The target is a putative netrin receptor unc5 from Neoptera, and the sequence used may be a single domain of it.

Target sequence: MHMEDPLHPPTIPTGDEDQHSVEPMLLETPQDSYVVKNKPATLKCRAAHALNIYFKCNNVRKTPLTDQHFEFVDPQTGVRYVEANITITRNEVDEFFEKDKFRCVCIAWSSSGQVESQPAIVEVALR

Starting minibinder sequence: SEEEEEEKKYYLRLRFRKKGSDKERTVVVIIKKGKIDSYIERFRELMKKLNLVDLKVELLGEVN

Backbone model:
């Protein structure tokens, strides 16, 4: 799905497209990934009907950098989209001391509710 | 109880493709049992707007 630059520059309108509030829906969720030295993993999330997206890794909020966060409204459909990426480094995974695997979820939210992705596991790849 | 059951969360997998593409896309979300049917219905409505087709839905299991 190609939503980054369809017809118009990014805008952020307050959308209310029908009689009932529309809760966000995920169109792309983070996937299990591997990290190696000097090659961090990129986790991607894309949502429709969302005001914003954030991530939680090991239950700690991780906010995308400004250049890895995009919002726009499709003028033909009126659907508001948010896309966001985060980067996970090998050091971040190595410094995690829990017995469980390093996990990140994506959460998309609006005034009408929120939706959470399945966790993506980030593992250190062997040389 | 029925209220406790409706608050239980499940993994829901949605598979679909863009009309005219052979590339299948997969999304997995965590959703409360009581909201599964409405989420799927709204997702189908969104698909019409985005020309997404061939929706396959699978309930994977409960989140613990």

Nothing was tested at the bench, so every structure and every effect on binding described here is a model's prediction.

## Variant 1: K49N

The replacement K49N, in the binder's second helix, was predicted to be very harmful. K49 had rested against target T77, and the variant could not be placed reliably on the target. Lysine has a long hydrocarbon stem beneath its charge, and the short, polar asparagine may have been a poor substitute for that stem.

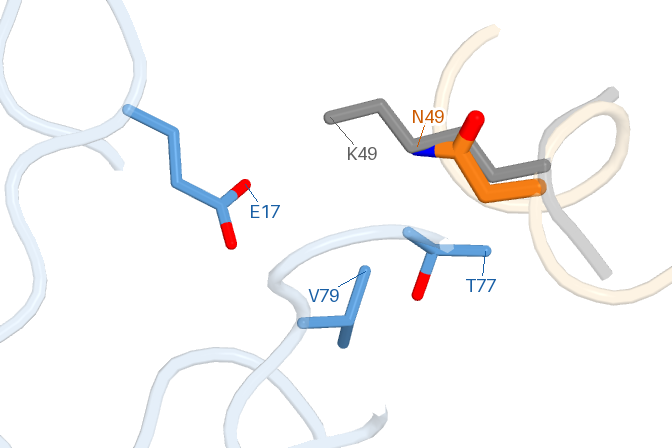
K49N is laid onto the earlier pose near target E17, T77 and V79, with the old side chain gray, the new one orange and target residues blue. These views use one predicted model apiece and draw its polar contacts as dashes; the text goes by what most predictions agree on, which may be fewer bonds.

## Variant 2: V27A/Y39H

V27A/Y39H ranked far worse than the starting design. Binder V27, in the second strand, had touched target L26, L27 and T29. Binder Y39, in the second helix, had packed against target M25 and V115 and hydrogen-bonded to the backbone of L26. No dependable binding arrangement emerged. Both new side chains are smaller and could leave gaps, but their effects cannot be separated.

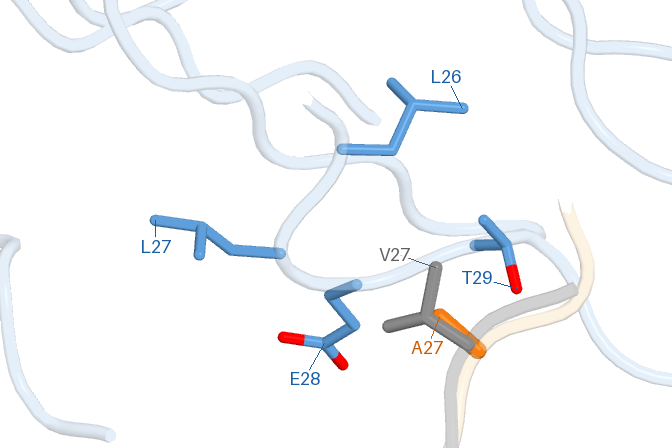
V27A is laid onto the earlier pose beside target L26, L27, E28 and T29.

## Variant 3: F43Y/L46P

Together, F43Y/L46P were predicted to destabilize the complex severely. Both helix positions had covered target M25 and L27, with binder L46 also reaching A48 and V79. The variant's placement was uncertain. Proline lacks the backbone NH that a helix needs, which makes it a natural suspect, although this pair alone could not establish that.

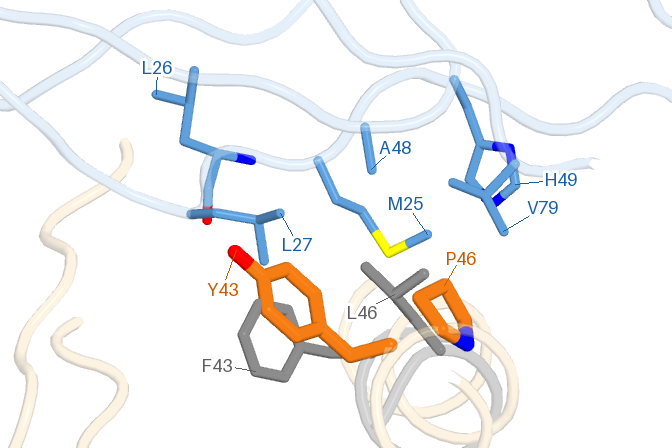
L46P and F43Y are laid onto the earlier pose near target M25, L26, L27, A48, H49 and V79.

## Variant 4: K35L

With K35L, the design ranked worse. Binder K35, in the second helix, had formed a salt bridge with target E23, and the variant had no trustworthy position on the target. Leucine cannot pair with a carboxylate, so the lost charge is a plausible cause.

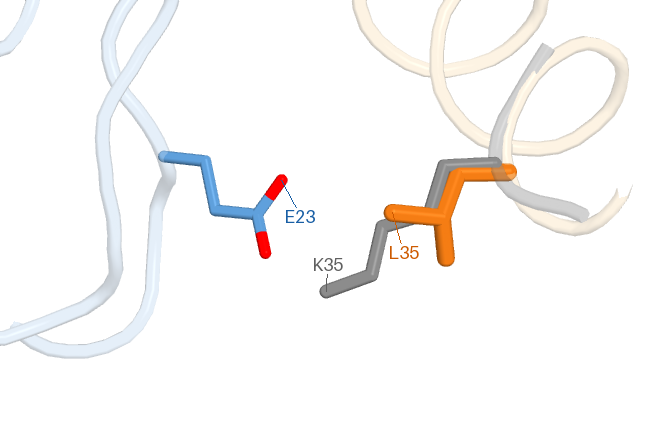
K35L is shown with target E23.

## Variant 5: I30V

I30V was predicted to be very helpful and became the best design so far. In the binder's second strand, I30 had made a backbone-to-backbone hydrogen bond with target E116 and packed against E116 and S117. Valine kept both interactions with E116 but no longer touched S117. It retains the beta branch that suits a strand, though the contacts do not explain so large a gain.

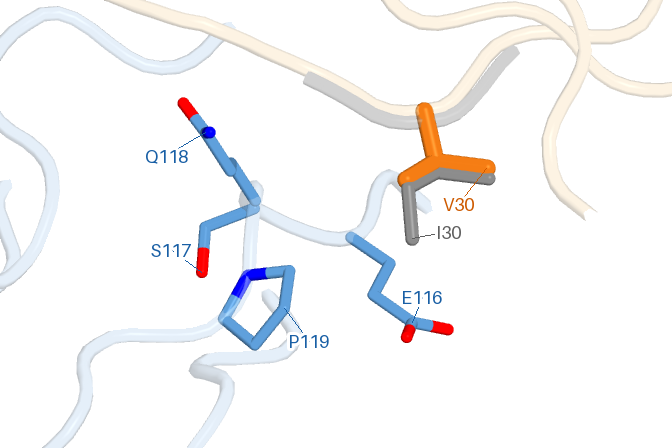
I30V is shown beside target E116, S117, Q118 and P119.

## Variant 6: V27Y

Adding V27Y to the I30V design gave a far worse ranking. Binder V27 had been lying against the target strand at L27, E28 and T29, whereas the tyrosine variant found no convincing fit. A large aromatic ring probably needed more room than this site offered.

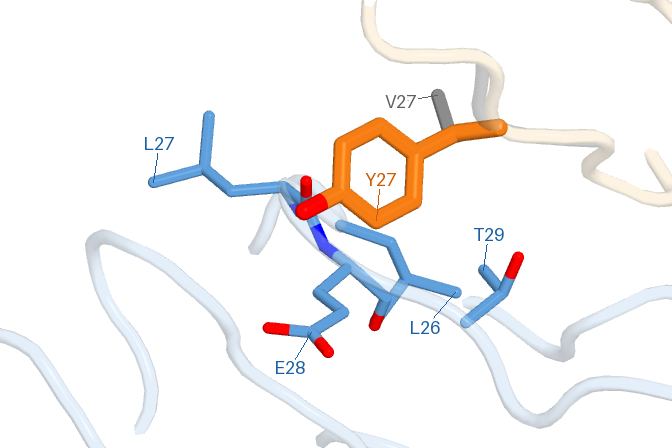
V27Y is laid onto the earlier pose beside target L26, L27, E28 and T29.

## Variant 7: V27L

V27L was predicted to be harmful. Leucine kept the valine's contacts with target L27 and T29 but lost E28, while binder L46 picked up a contact with target L27. Since leucine and valine are both nonpolar, the difference seems to lie in shape, with the compact, beta-branched valine fitting better.

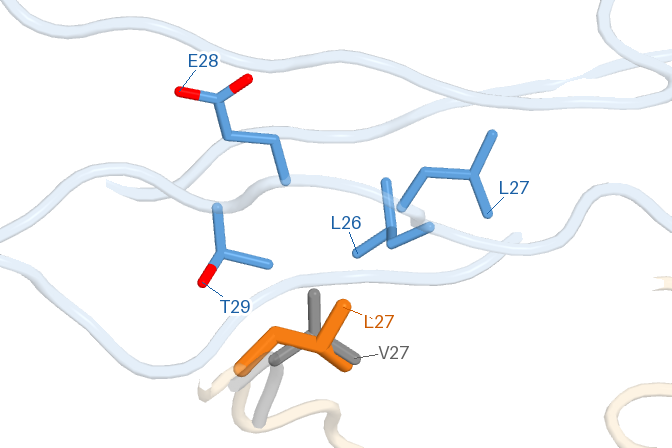
V27L is shown against target L26, L27, E28 and T29.

## Variant 8: V28T

The replacement V28T ranked far better and joined I30V in the best design so far. Before and after, this binder strand residue packed against target Q118 and shared a backbone hydrogen bond with it. Threonine resembles valine with a hydroxyl in place of one methyl, which might suit a polar neighbor, but the unchanged contacts leave the gain unexplained.

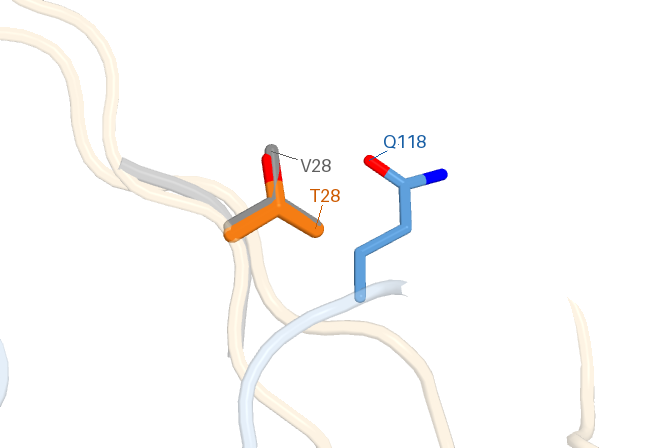
V28T is shown next to target Q118.

## Variant 9: R42F

R42F was predicted to be harmless but no improvement, and it was not kept. In the binder's second helix, R42 had formed a salt bridge with target E23, hydrogen-bonded to its backbone and touched M25. Phenylalanine retained only the M25 contact. The arginine's polar links therefore looked dispensable, at least when a nonpolar ring took its place.

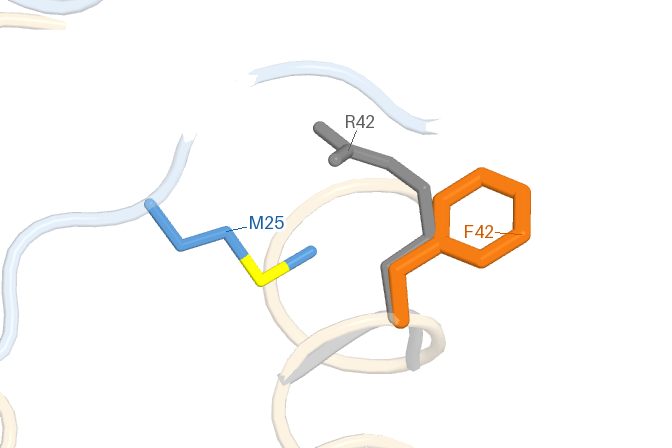
R42F is shown near target M25, with the old binder laid onto the new pose.

## Variant 10: Y39F

Y39F ranked far below the best design so far. Binder Y39 had packed on target M25 and V115 while hydrogen-bonding to the L26 backbone, and the variant could not be positioned with any certainty. Phenylalanine lacks only the hydroxyl, which points to that hydrogen bond as an anchor.

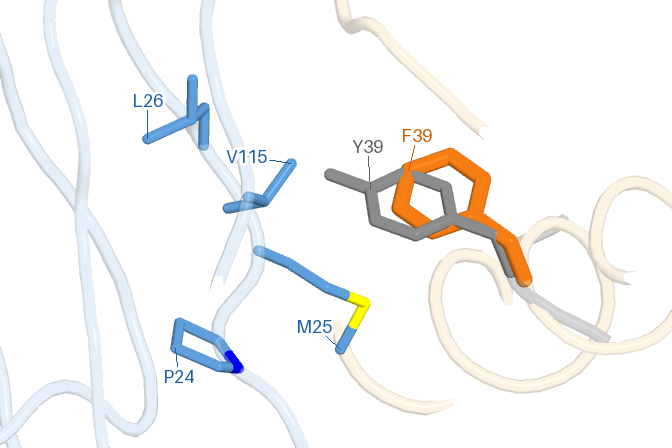
Y39F is laid onto the earlier pose among target P24, M25, L26 and V115.

## Variant 11: F43Y

On its own, F43Y left the ranking about the same and was not carried forward. Binder F43 had packed on target M25 and L27. Tyrosine kept M25 and traded the L27 contact for a hydrogen bond to the L26 backbone, apparently an even exchange. This suggests that proline did the damage in F43Y/L46P, though that pair was tried on the starting design.

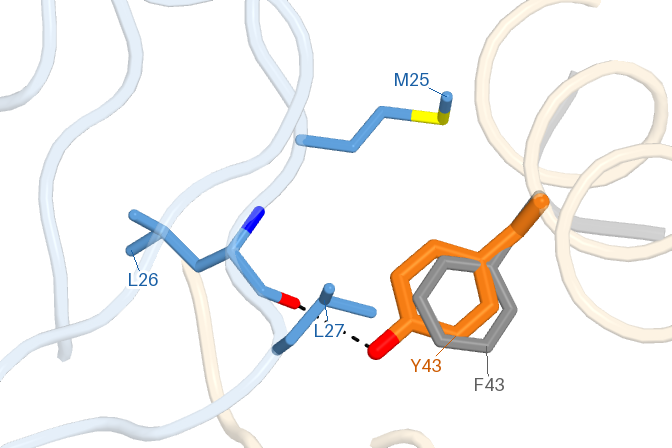
F43Y is shown with target M25, L26 and L27.

## Variant 12: R42N/K49I

R42N/K49I was predicted to stabilize the complex and became the best design so far. Binder N42 gave up the arginine's links to target E23, kept M25 and added V22. Binder K49 had by now been resting on target V79, and I49 touched T77 instead. Elsewhere, binder V27 exchanged target L26 for E28, and binder L46 lost target V79.

Isoleucine may supply the nonpolar surface that asparagine lacked at binder position 49, but neither replacement was tried alone, so the credit belongs to the pair.

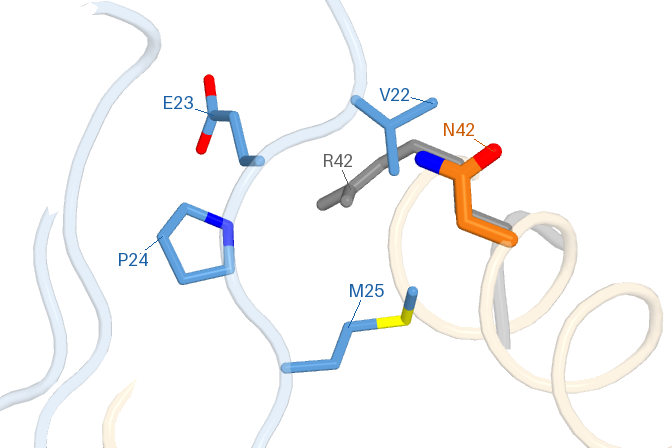
R42N is shown near target V22, E23, P24 and M25.

## Variant 13: K35L

Tried on the updated design, K35L ranked far worse. The salt bridge to target E23 vanished, and leucine only grazed target S111, S112 and G113. The binder shifted, and its V27 lost target E28 and T29. With R42 already gone, K35 had been the remaining charged partner of E23, which may explain why the penalty was larger this time.

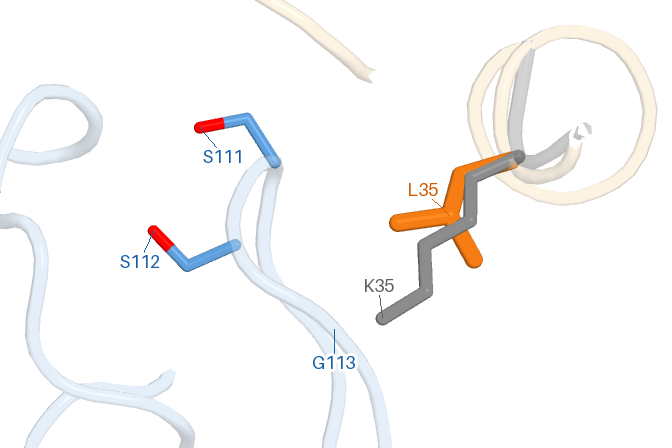
K35L is shown near target S111, S112 and G113, with the old binder laid onto the new pose.

## Variant 14: F43I/L50Q

A large loss of stability was predicted for F43I/L50Q. Binder F43 had covered target M25 and L27, and binder L50, farther along the helix, had covered target L27 and Y81. The variant yielded no credible docked structure. Losing the ring or introducing a polar amide could each have disturbed the packing around target L27.

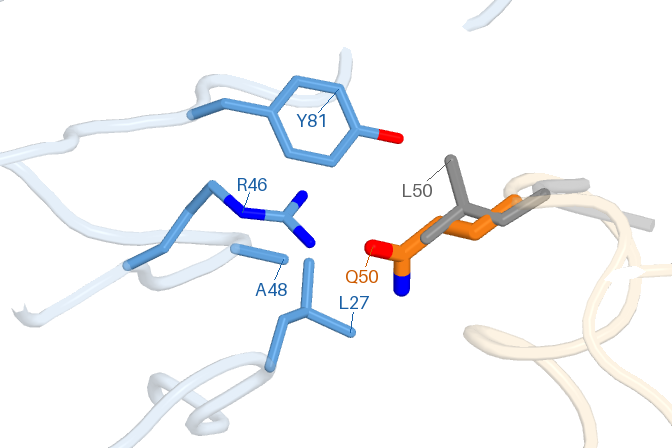
L50Q is laid onto the earlier pose near target L27, R46, A48 and Y81.

## Variant 15: E2L/I31V

E2L/I31V made no appreciable difference to the ranking and was set aside. Binder position 2 lies in the first helix and position 31 in the second strand. Neither touched the target consistently before or after, which fits the neutral result.

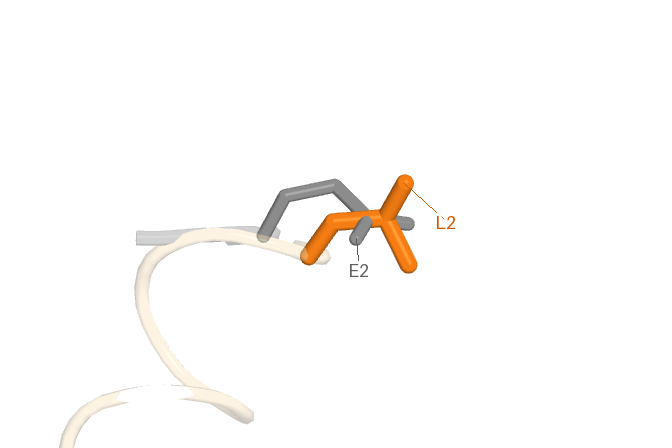
E2L is shown with no target residue close enough to be drawn.

## Variant 16: Y39F

Y39F, now on the design carrying R42N/K49I, was again predicted to be very harmful. Binder F39 still packed on target M25 but lost V115 and the hydrogen bond to the L26 backbone. Binder V27 also traded target E28 for L26. The hydroxyl may thus help hold the ring in place as well as supplying a bond.

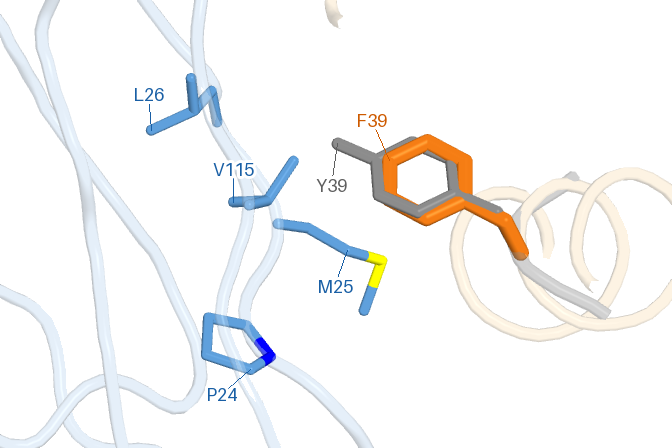
Y39F is shown among target P24, M25, L26 and V115.

## Variant 17: V29N/K35N

The pair V29N/K35N ranked far worse. Binder V29, in the second strand, had packed on target L26 and V115, and binder K35 had paired with target E23. The variant adopted a different pose, with N29 hydrogen-bonding to target D18 and touching S111, and N35 just brushing target S111, S112 and G113. A nonpolar contact and a charge were removed together, so their shares of the loss are unknown.

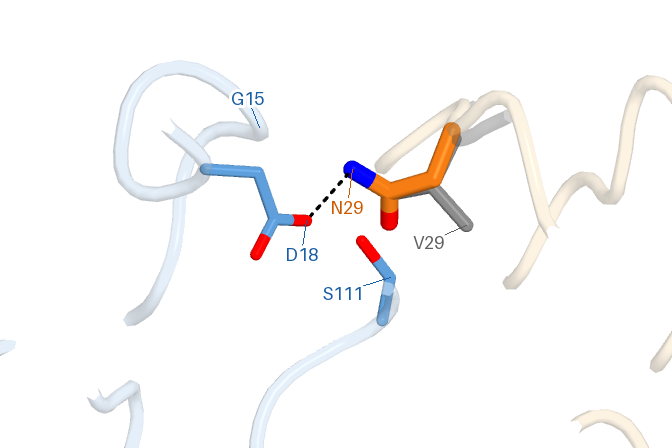
V29N is shown near target G15, D18 and S111, with the old binder laid onto the new pose.

## The final design

The best design overall was variant 12, carrying V28T/I30V/R42N/K49I. It ranked far better than the start, and its interface was predicted with confidence.

Final sequence: SEEEEEEKKYYLRLRFRKKGSDKERTVTVVIKKGKIDSYIENFRELMKILNLVDLKVELLGEVN

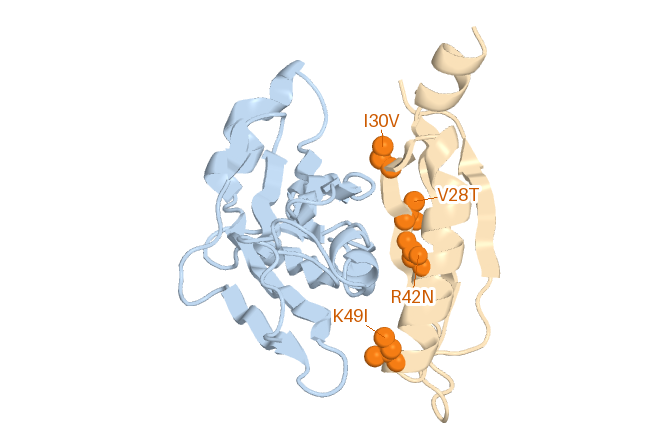
The final complex is shown with the target pale blue, the binder pale orange and the side chains that differ from the start as orange spheres.

## What this target wants

The predictions favor a binder that combines strand pairing with helix packing. In the binder's second strand, positions 28 and 30 make backbone hydrogen bonds to target Q118 and E116, and threonine and valine, respectively, gave the largest predicted gains. Binder position 27 prefers valine to the larger leucine or tyrosine against target L27, E28 and T29. Binder V29 covers target L26 and V115, and binder Y11 rests on Q118 and P119, though neither was varied alone.

In the second helix, the predictions favor tyrosine at 39, for its hydrogen bond to the target L26 backbone, and lysine at 35, opposite target E23. Binder F43, L46 and L50 form a nonpolar face over target M25, L27, A48 and Y81, with tyrosine also tolerated at 43. Position 42 accepts varied side chains that touch target M25, and asparagine there did best together with isoleucine at 49, beside target T77.

The changes to avoid are removing the hydroxyl at binder position 39, removing the charge at 35, enlarging 27 and placing asparagine at 49. Proline at 46 and polar residues at 29 or 50 also look unfavorable, although each was tried only alongside another replacement.